# Shaping a minibinder against an RNA 2',3'-cyclic phosphodiesterase

A phenylalanine on one of the target's strands marked this binding site, offering its ring to one binder helix and its backbone to another. The target was an RNA 2',3'-cyclic phosphodiesterase from Streptomycetaceae, and the binder was a helical protein of 67 residues.

Target sequence: MRLFAAVLPPPAATVELAAAVAPLHALPGADQLTWTGRAGWHFTLAFYGEVEPETLPELYTRLGRAAHRNGAFQLRLKGGGTFSNRVLWAGASGGLPPMRRLAESAAAAGRRAGVSMEQHRVYTPHLTIARNRTDIDLAPYAAALATFEGQAWRAGELSLVRSNPPQPGVPGARPRYDTLTSWPLGE

Starting binder: MEEYSDEAVALARKIMNNARKRAELEEFARSFGASPDEEALRALFVDELGLTEDEAEALVSLMAELR

Computed backbone of the complex, before any changes:
């Protein structure tokens, strides 16, 4: 299974982001982008890749401990950016130091369970809202998000999510996400 | 030796040009905590860049050729 650890924005935050994203569909070329469905919006903390079934029980145990050792924190959705004209993303502000600590704890949980994980990391949160397989310039899209700022919300859970890759040979297919388990963060 | 479709190779080259260098794609992967090995990179590129398996494999192969 392809797995990752994530923070999931609550419904109220996804409503705010949906309102900010809606006008982007009127921009030139919007219909050529692959838009992430609202139910798939997440901040990846650690990407485990393919995880074997025999590794899963230990990964579950380690993630539960990681969640308990990290306190809840506040986030808000803020701004947008791109990666190499291939990914359009929304940013975050607020409790970034505790979010980085949780991301490092999630990576450590993976390593302790036997998942090969990168050790040299600077975590910067981003929430993917669209992917670009074309030559369309994403800069106007990111600029339209530059003034977006949502209300603060409590990040109180660590989630383990299964990524289901796009179906082969289907143009415009998008990944599907299943939340397998969520753990409350500690105090 | 693996064969990739002409479209997969073309997309992989466009991504490589936009990222400019292998180091930029490796930094992207590091931001997710992903292993630098080829299997992990392929999985990440499918999931986070929305590539097909052929496109992701072509991209990883191009990264291995550049230094």
């Amino acid at each position: 299974m392809r797995l990752f650890a994530a923070v999931l924005p609550p419904p109220a935050a996804t409503v705010e982001l949906a309102a900010a994203v809606a006008p982007l569909h009127a921009l030139p070329g919007a219909d050529q982008l692959t838009w992430t469905g609202r139910a798939g919006w997440h901040f990846t903390l650690a990407f485990y890749g393919e995880v074997e079934p025999e590794t899963l029980p230990e990964l579950y145990t380690r993630l539960g401990r990681a969640a308990h050792r990290n306190g809840a924190f506040q986030l808000r959705l803020k701004g947008g950016g791109t990666f190499s004209n291939r990914v359009l993303w929304a940013g975050a502000s607020g409790g970034l130091p505790p979010m980085r600590r949780l991301a490092e704890s999630a990576a450590a949980a993976g390593r302790r369970a036997g998942v090969s994980m990168e050790q040299h990391r600077v975590y910067t949160p981003h929430l993917t809202i669209a992917r670009n397989r074309t030559d369309i310039d994403l800069a106007p899209y990111a600029a339209a998000l530059a003034t977006f700022e949502g209300q603060a919300w409590r990040a109180g859970e660590l989630s383990l999510v299964r990524s289901n890759p796009p179906q082969p040979g289907v143009p415009g297919a998008r990944p599907r996400y299943d939340t397998l388990t969520s753990w409350p963060l500690g105090e | 030796m693996e064969e990739y479709s002409d479209e997969a190779v073309a997309l992989a080259r466009k991504i490589m040009n936009n990222a400019r260098k292998r180091a930029e794609l490796e930094e992207f992967a590091r931001s997710f905590g992903a292993s630098p090995d080829e299997e992990a990179l392929r999985a990440l590129f499918v999931d986070e860049l929305g590539l097909t398996e052929d496109e992701a494999e072509a991209l990883v192969s191009l990264m291995a050729e550049l230094r």

That phenylalanine was F47. Target F83 provided a second hydrophobic patch, while target R2, R133 and D135 formed salt bridges with the binder. All structures and effects on binding were computed, and none was tested by experiment. Each step mutated the working design, the best sequence up to that point, and was judged against it.

## The aromatic patches and their salt bridges

Step 1 combined F28→Y and A34→G. Binder F28, in helix 2, rested against target F83, while A34, in the following loop, grazed target F47 and E118. In silico, the pair was expected to lower affinity, and it was dropped. No reliable bound structure emerged, so the cost of burying a hydroxyl or loosening the loop could only be guessed at.

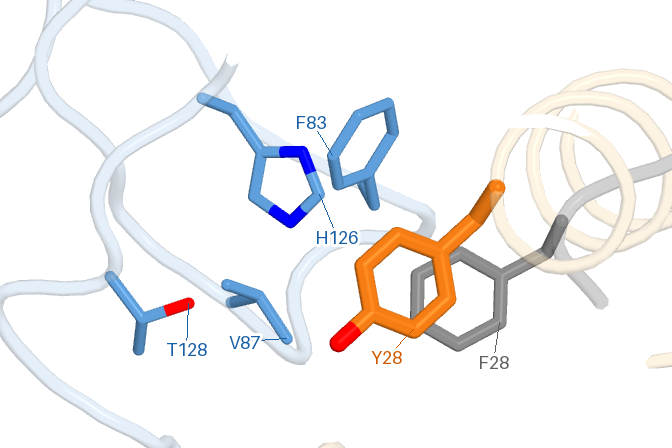
F28→Y near target F83, V87, H126 and T128, with the old side chain gray, the new one orange and target residues blue. Only one of the repeated predictions is pictured each time, with dashes for its possible hydrogen bonds; the text goes by what most predictions agree on, which may be fewer bonds.

Step 2 introduced K14→Q, L49→F and E55→L. Binder K14 and E55 formed salt bridges with target D135 and R133, respectively, and L49, in helix 3, lay against target F83. Scoring placed the variant far below the working design in predicted binding. Its position on the target was uncertain. Removing both charges may have hurt, as may crowding by the new ring.

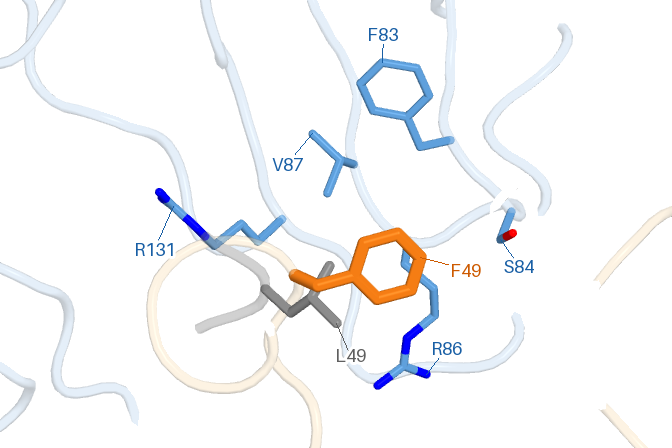
L49→F beside target F83, S84, R86, V87 and R131.

Step 3 paired L44→F with E53→W. Binder L44, in helix 3, contacted target F47, and E53, in helix 4, made a salt bridge with target R2. Within the binder, these changes sharply decreased predicted affinity. The complex could not be modeled reliably, perhaps because two bulky rings replaced a fitting leucine and a complementary charge.

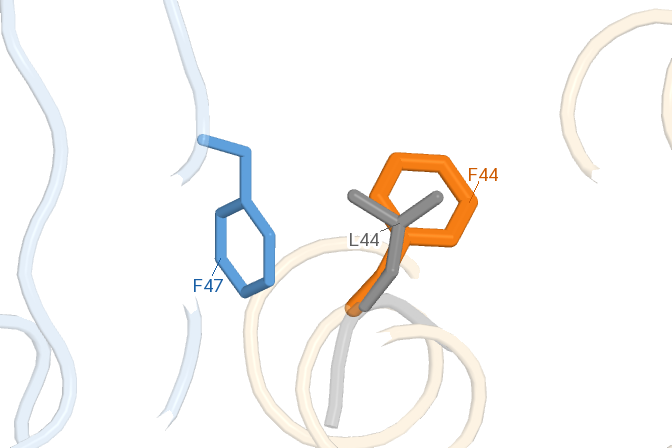
L44→F near target F47, with the variant laid onto the earlier design's pose.

Step 4 made K21→H and E24→D in helix 2. Binder K21 had no lasting target contact, and E24 only brushed target F83. The pair was evaluated for binding, and the prediction was favorable, so both mutations were kept. H21 now lightly touched target S84, and D24 stayed at the fringe of F83. Such faint contacts did not explain the gain.

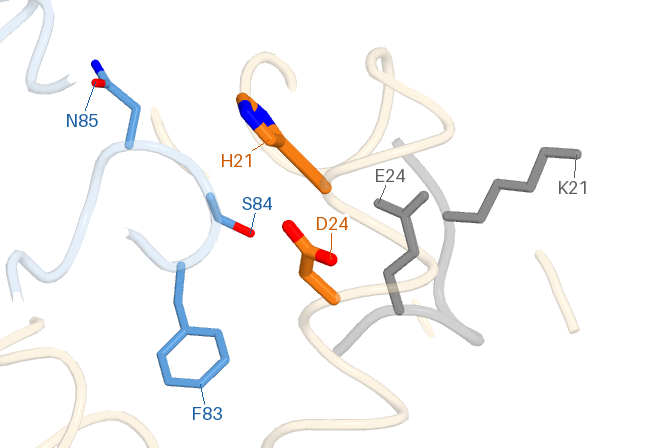
E24→D and K21→H beside target F83, S84 and N85.

Step 5 tried A40→L alone, at a helix 3 alanine that scarcely reached target F47. In silico, the mutation was expected to raise affinity, and it joined the working design. The leucine packed against target F47 and M117, probably filling hydrophobic space that alanine had left open. Binder D37 and E48 gained hydrogen bonds to target S116 and T44, respectively, while binder S35 let go of S116 and F32 lost its backbone bond with F47.

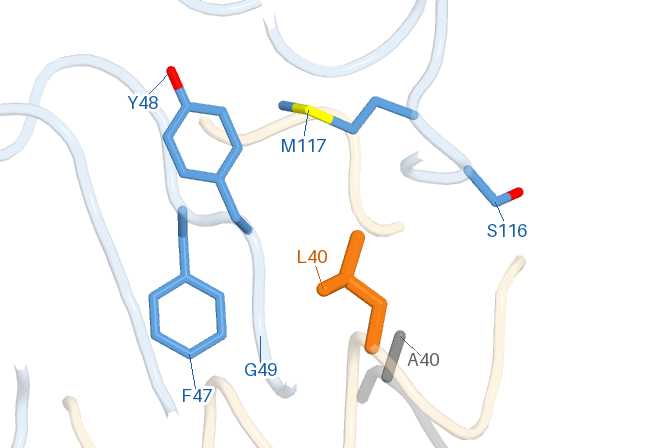
A40→L among target F47, Y48, G49, S116 and M117.

Step 6 combined K14→E, S35→Y and A43→F. Binder K14 paired with target D135, loop residue S35 skimmed target E118, and A43, in helix 3, sat against target R2 and F47. Scoring put predicted binding far below that of the working design. E14 paired with target R86 instead, Y35 stayed peripheral, and F43 extended to target G49 and E50. Binder L49 gained contact with target V87, but L40 came away from F47. Either that loss or the charge reversal could have been costly.

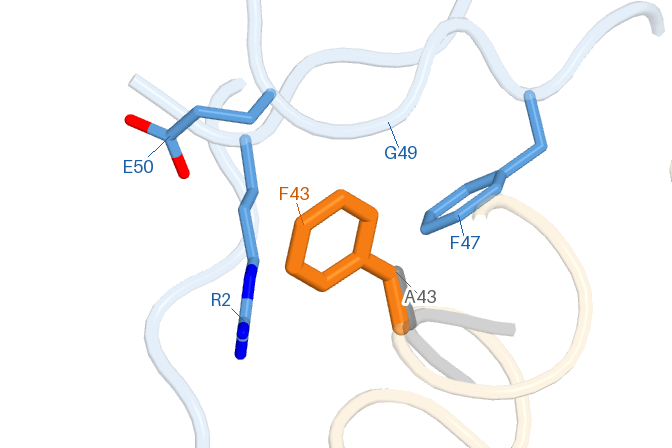
A43→F beside target R2, F47, G49 and E50.

## Around target S84 and R86

Step 7 placed L25→H and S31→P in helix 2. By then binder L25 only grazed target S84, and S31 lightly met target R121, V122 and Y123. These changes greatly decreased the binder's predicted affinity and left no dependable pose. Proline lacks the amide hydrogen that helices use, so it may have distorted helix 2, although losing the leucine could also have mattered.

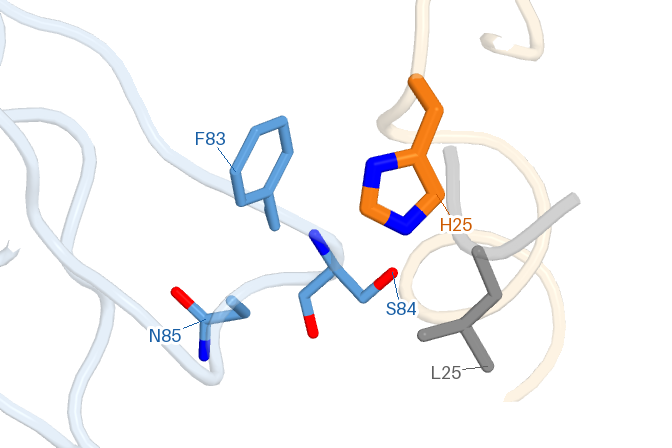
L25→H near target F83, S84 and N85, with the variant laid onto the earlier design's pose.

Step 8 changed that same leucine beside target S84 on its own, as L25→A. The mutation was evaluated for binding, and the prediction was strongly unfavorable, with no trustworthy complex. The leucine's slight target contact could not account for this. It may instead have supported the binder's fold or braced neighboring interface residues.

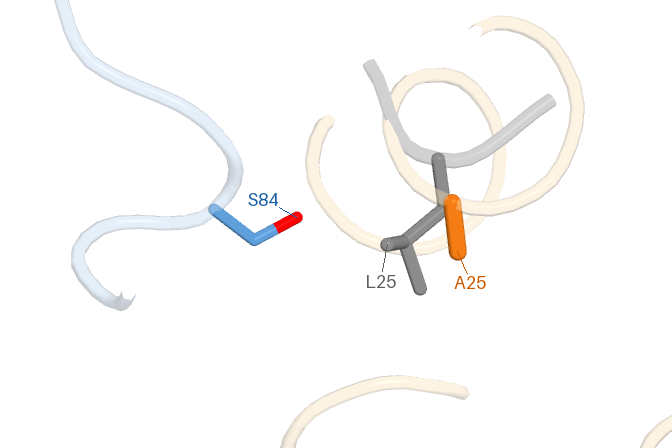
L25→A next to target S84.

Step 9 joined A43→R with L49→Y. Binder A43 lay against target R2 and F47, while L49 now sat at the edge of target R86, V87 and R131. In silico, the pair was expected to lower affinity steeply. No clear binding mode resulted. Repulsion between the new arginine and target R2 was plausible, as was a poor fit for the rigid tyrosine.

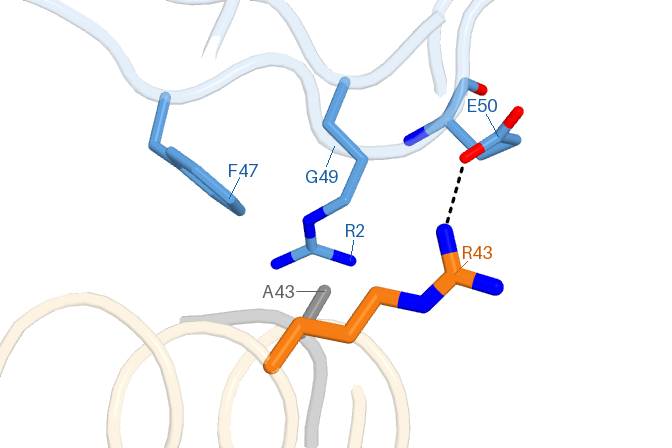
A43→R beside target R2, F47, G49 and E50.

Step 10 made L49→P and T52→R. Binder L49 loosely contacted target R86, V87 and R131, and loop residue T52 just reached target R133. Scoring left the variant far beneath the working design in predicted binding, with its placement unresolved. Proline may have disturbed helix 3, and the added positive charge probably suited this arginine-rich surface poorly.

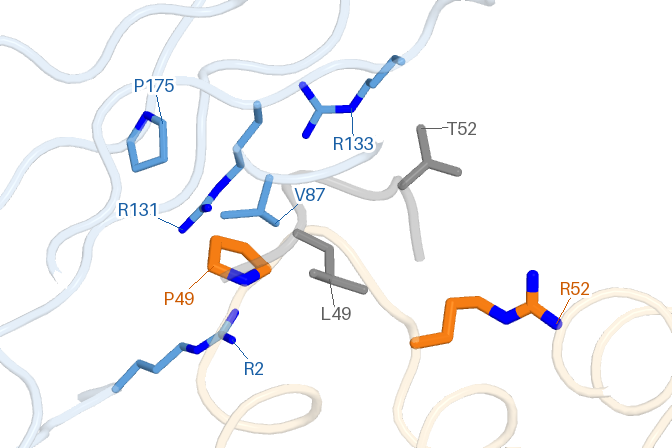
L49→P and T52→R with target R2, V87, R131, R133 and P175.

## Helix 2, the adjoining loop and helix 3

Step 11 combined D24→N and R30→H. Binder D24 skirted target T82, F83 and S84, and R30 made glancing contact with target R121. Within the binder, the two changes caused a large decrease in predicted affinity. There was no reliable pose, and the weak original contacts offered little explanation.

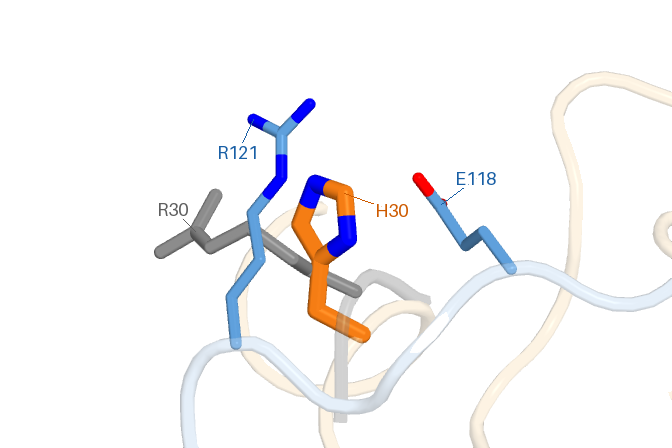
R30→H near target E118 and R121.

Step 12 paired L25→N with P36→H, at binder residues that lightly touched target S84 and E118, respectively. On evaluation, the predicted effect on binding was unfavorable. H36 packed against E118 and hydrogen-bonded to it through both backbone and side chain, while binder L51 replaced I15 against target R86. The new bonds may have been outweighed by the loss of hydrophobic bulk at position 25, consistent with step 8.

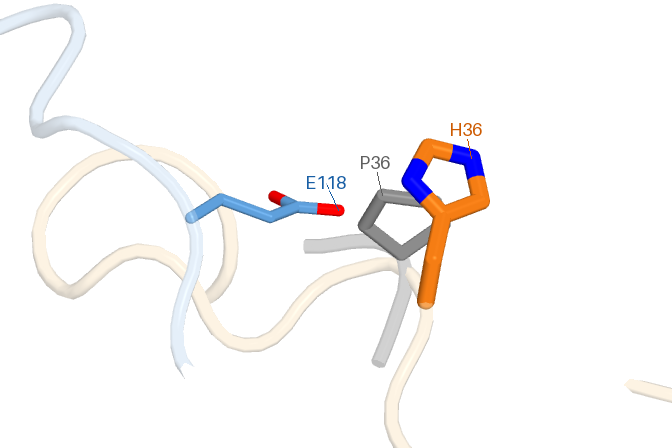
P36→H next to target E118.

Step 13 introduced H21→T and A43→L. In the working design, binder H21 had settled against target S84 and bonded to it through its own backbone, while A43 contacted target R2 and F47. In silico, a large drop in affinity was expected. T21 held no steady contact, and L43 reached on to target G49 and E50. Binder L25 and F32 regained earlier contacts, but F28 lost target H126 and E48 lost its bond to target T44. Either losing the histidine or crowding position 43 could have been responsible.

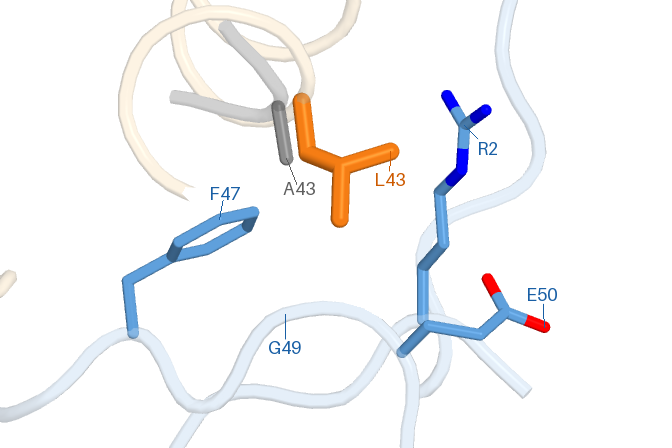
A43→L beside target R2, F47, G49 and E50.

Step 14 made G33→Y, A43→D and E48→D. Binder G33 shared a backbone hydrogen bond with target E118, A43 met target R2 and F47, and E48 bonded to target T44 and, through its backbone, R131. Scoring ranked predicted binding far below the working design's, and no convincing complex formed. The loop may have needed glycine's flexibility, a carboxylate may have sat badly against F47, or D48 may have been too short.

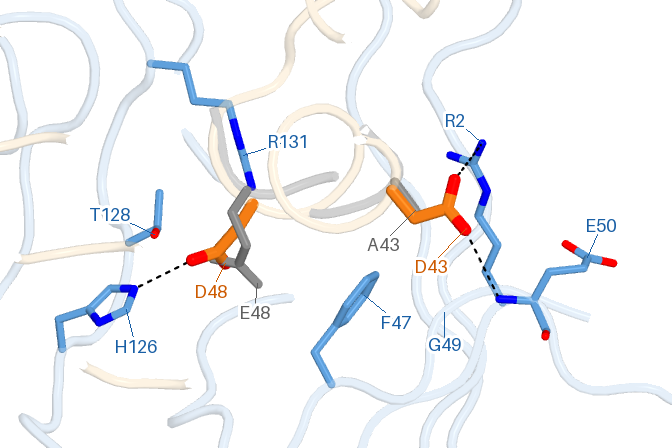
E48→D and A43→D with target R2, F47, G49, E50, H126, T128 and R131.

Step 15 combined R30→Q, F32→H and L49→M. Binder R30 grazed target R121, F32 pressed against target T44, F47 and H126, and L49 brushed target R86, V87 and R131. Together the changes greatly increased the binder's predicted affinity, and all three were carried forward.

Q30 packed against target V122 and hydrogen-bonded to its backbone. H32 kept the T44 and F47 contacts and restored the backbone bond with F47, while M49 settled onto R86 and V87. Binder D24 and L25 also engaged target S84, although F28 lost target H126, D47 its bond to target R131, and E48 its bond to T44. A neutral amide near R121 and a flexible methionine plausibly fitted better, but no single mutation could be credited.

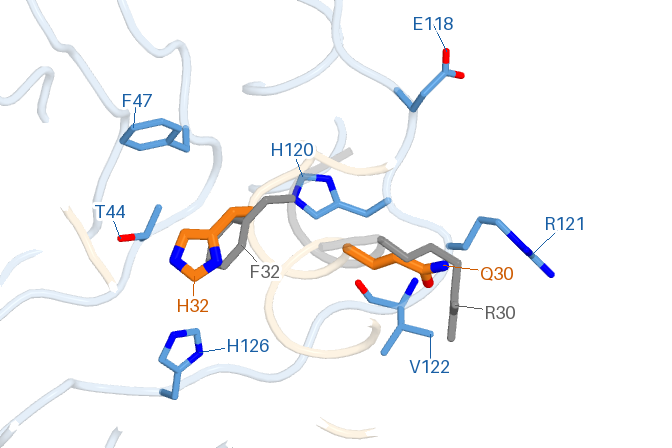
F32→H and R30→Q with target T44, F47, E118, H120, R121, V122 and H126.

## The rims at target R2 and S84

Step 16 tested A43→Q alone, where the alanine met target R2 and F47. It was evaluated for binding, and the prediction was neutral, so alanine stayed. Glutamine preserved both contacts and added hydrogen bonds to R2 and the backbone of target E50. A longer side chain could therefore fit, but its bonds may only have repaid the cost of shedding water and holding still.

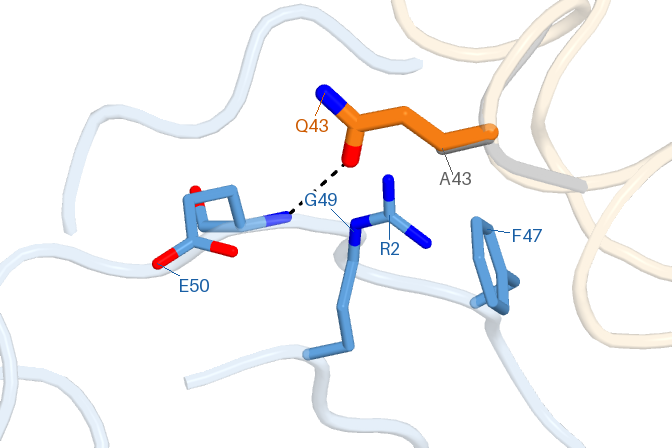
A43→Q beside target R2, F47, G49 and E50.

Step 17 repeated A43→Q alongside E27→L and P36→G. Binder E27 lay against target F83 and T124, hydrogen-bonding to the latter, and P36 rested on target E118. In silico, affinity was expected to stay about the same, and the set was not adopted. Q43 made the same bonds as before, L27 shifted to target V122, G36 nearly lost E118, and binder R42 came close to the like-charged target R2. Gains and losses may have canceled, or each may have been small.

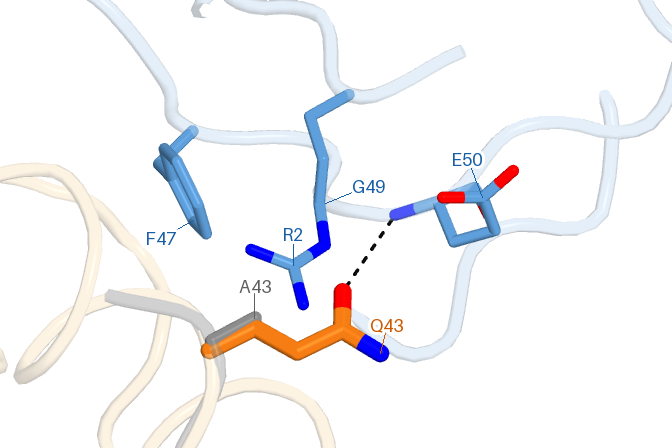
A43→Q with target R2, F47, G49 and E50 around it.

Step 18 made H21→F, replacing the histidine that lay against target S84 and bonded to it through the binder's backbone. Scoring placed the variant far below the working design in predicted binding. F21 scarcely reached S84, and binder L25 lost its bond there as D24 gained one. Farther off, binder Q30 switched from target V122 to R121, E26 paired with R121, and L40 left target Y48. A purely hydrophobic ring apparently could not stand in for the smaller, polar imidazole beside this loop.

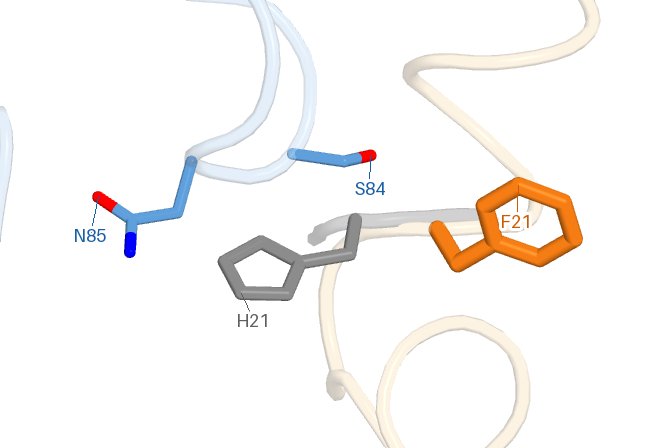
H21→F near target S84 and N85.

## The interface as a whole

The best design came from step 15 and carried K21→H, E24→D, R30→Q, F32→H, A40→L and L49→M. Its predicted binding was far better than the starting binder's, and its interface was modeled with confidence.

Final binder: MEEYSDEAVALARKIMNNARHRADLEEFAQSHGASPDEELLRALFVDEMGLTEDEAEALVSLMAELR

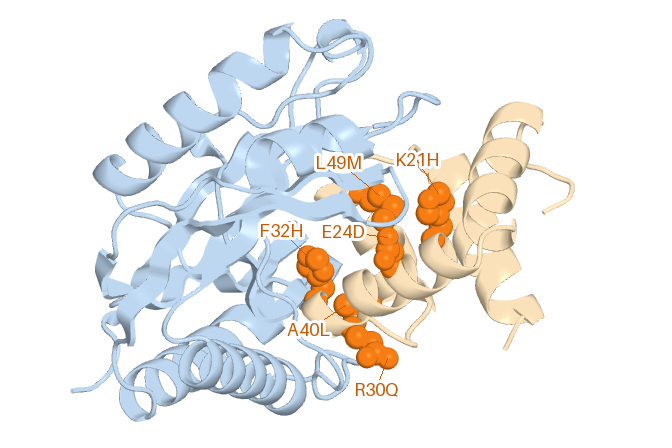
The whole final complex, with the target pale blue, the binder pale orange and side chains that differ from the start as orange spheres.

The predictions favored hydrophobic cover for both target phenylalanines: binder L40, A43 and L44 around F47, and F28 against F83. Leucine at position 40 was the only gain traced to a single mutation. Single mutations also supported histidine at binder position 21, beside target S84, and leucine at 25, while position 43 accepted alanine or glutamine. D24 was favored together with H21, and Q30, H32 and M49 as a group, supplying an amide for the backbone of target V122, a polar ring by T44 and F47, and a flexible hydrophobic chain for R86 and V87.

Around this core, the favored design matched charges, with binder K14 opposite target D135, D47 opposite R2 and E55 opposite R133. It also kept binder G33 bonded to target E118, and E48 to target H42 and R131. The predictions argued most directly against alanine at binder position 25 and phenylalanine at 21. Less certainly, because these came in combinations, they disfavored prolines in the contacting helices, aromatic rings at 49, bulky hydrophobic or charged residues at 43, and removal of the salt-bridging charges.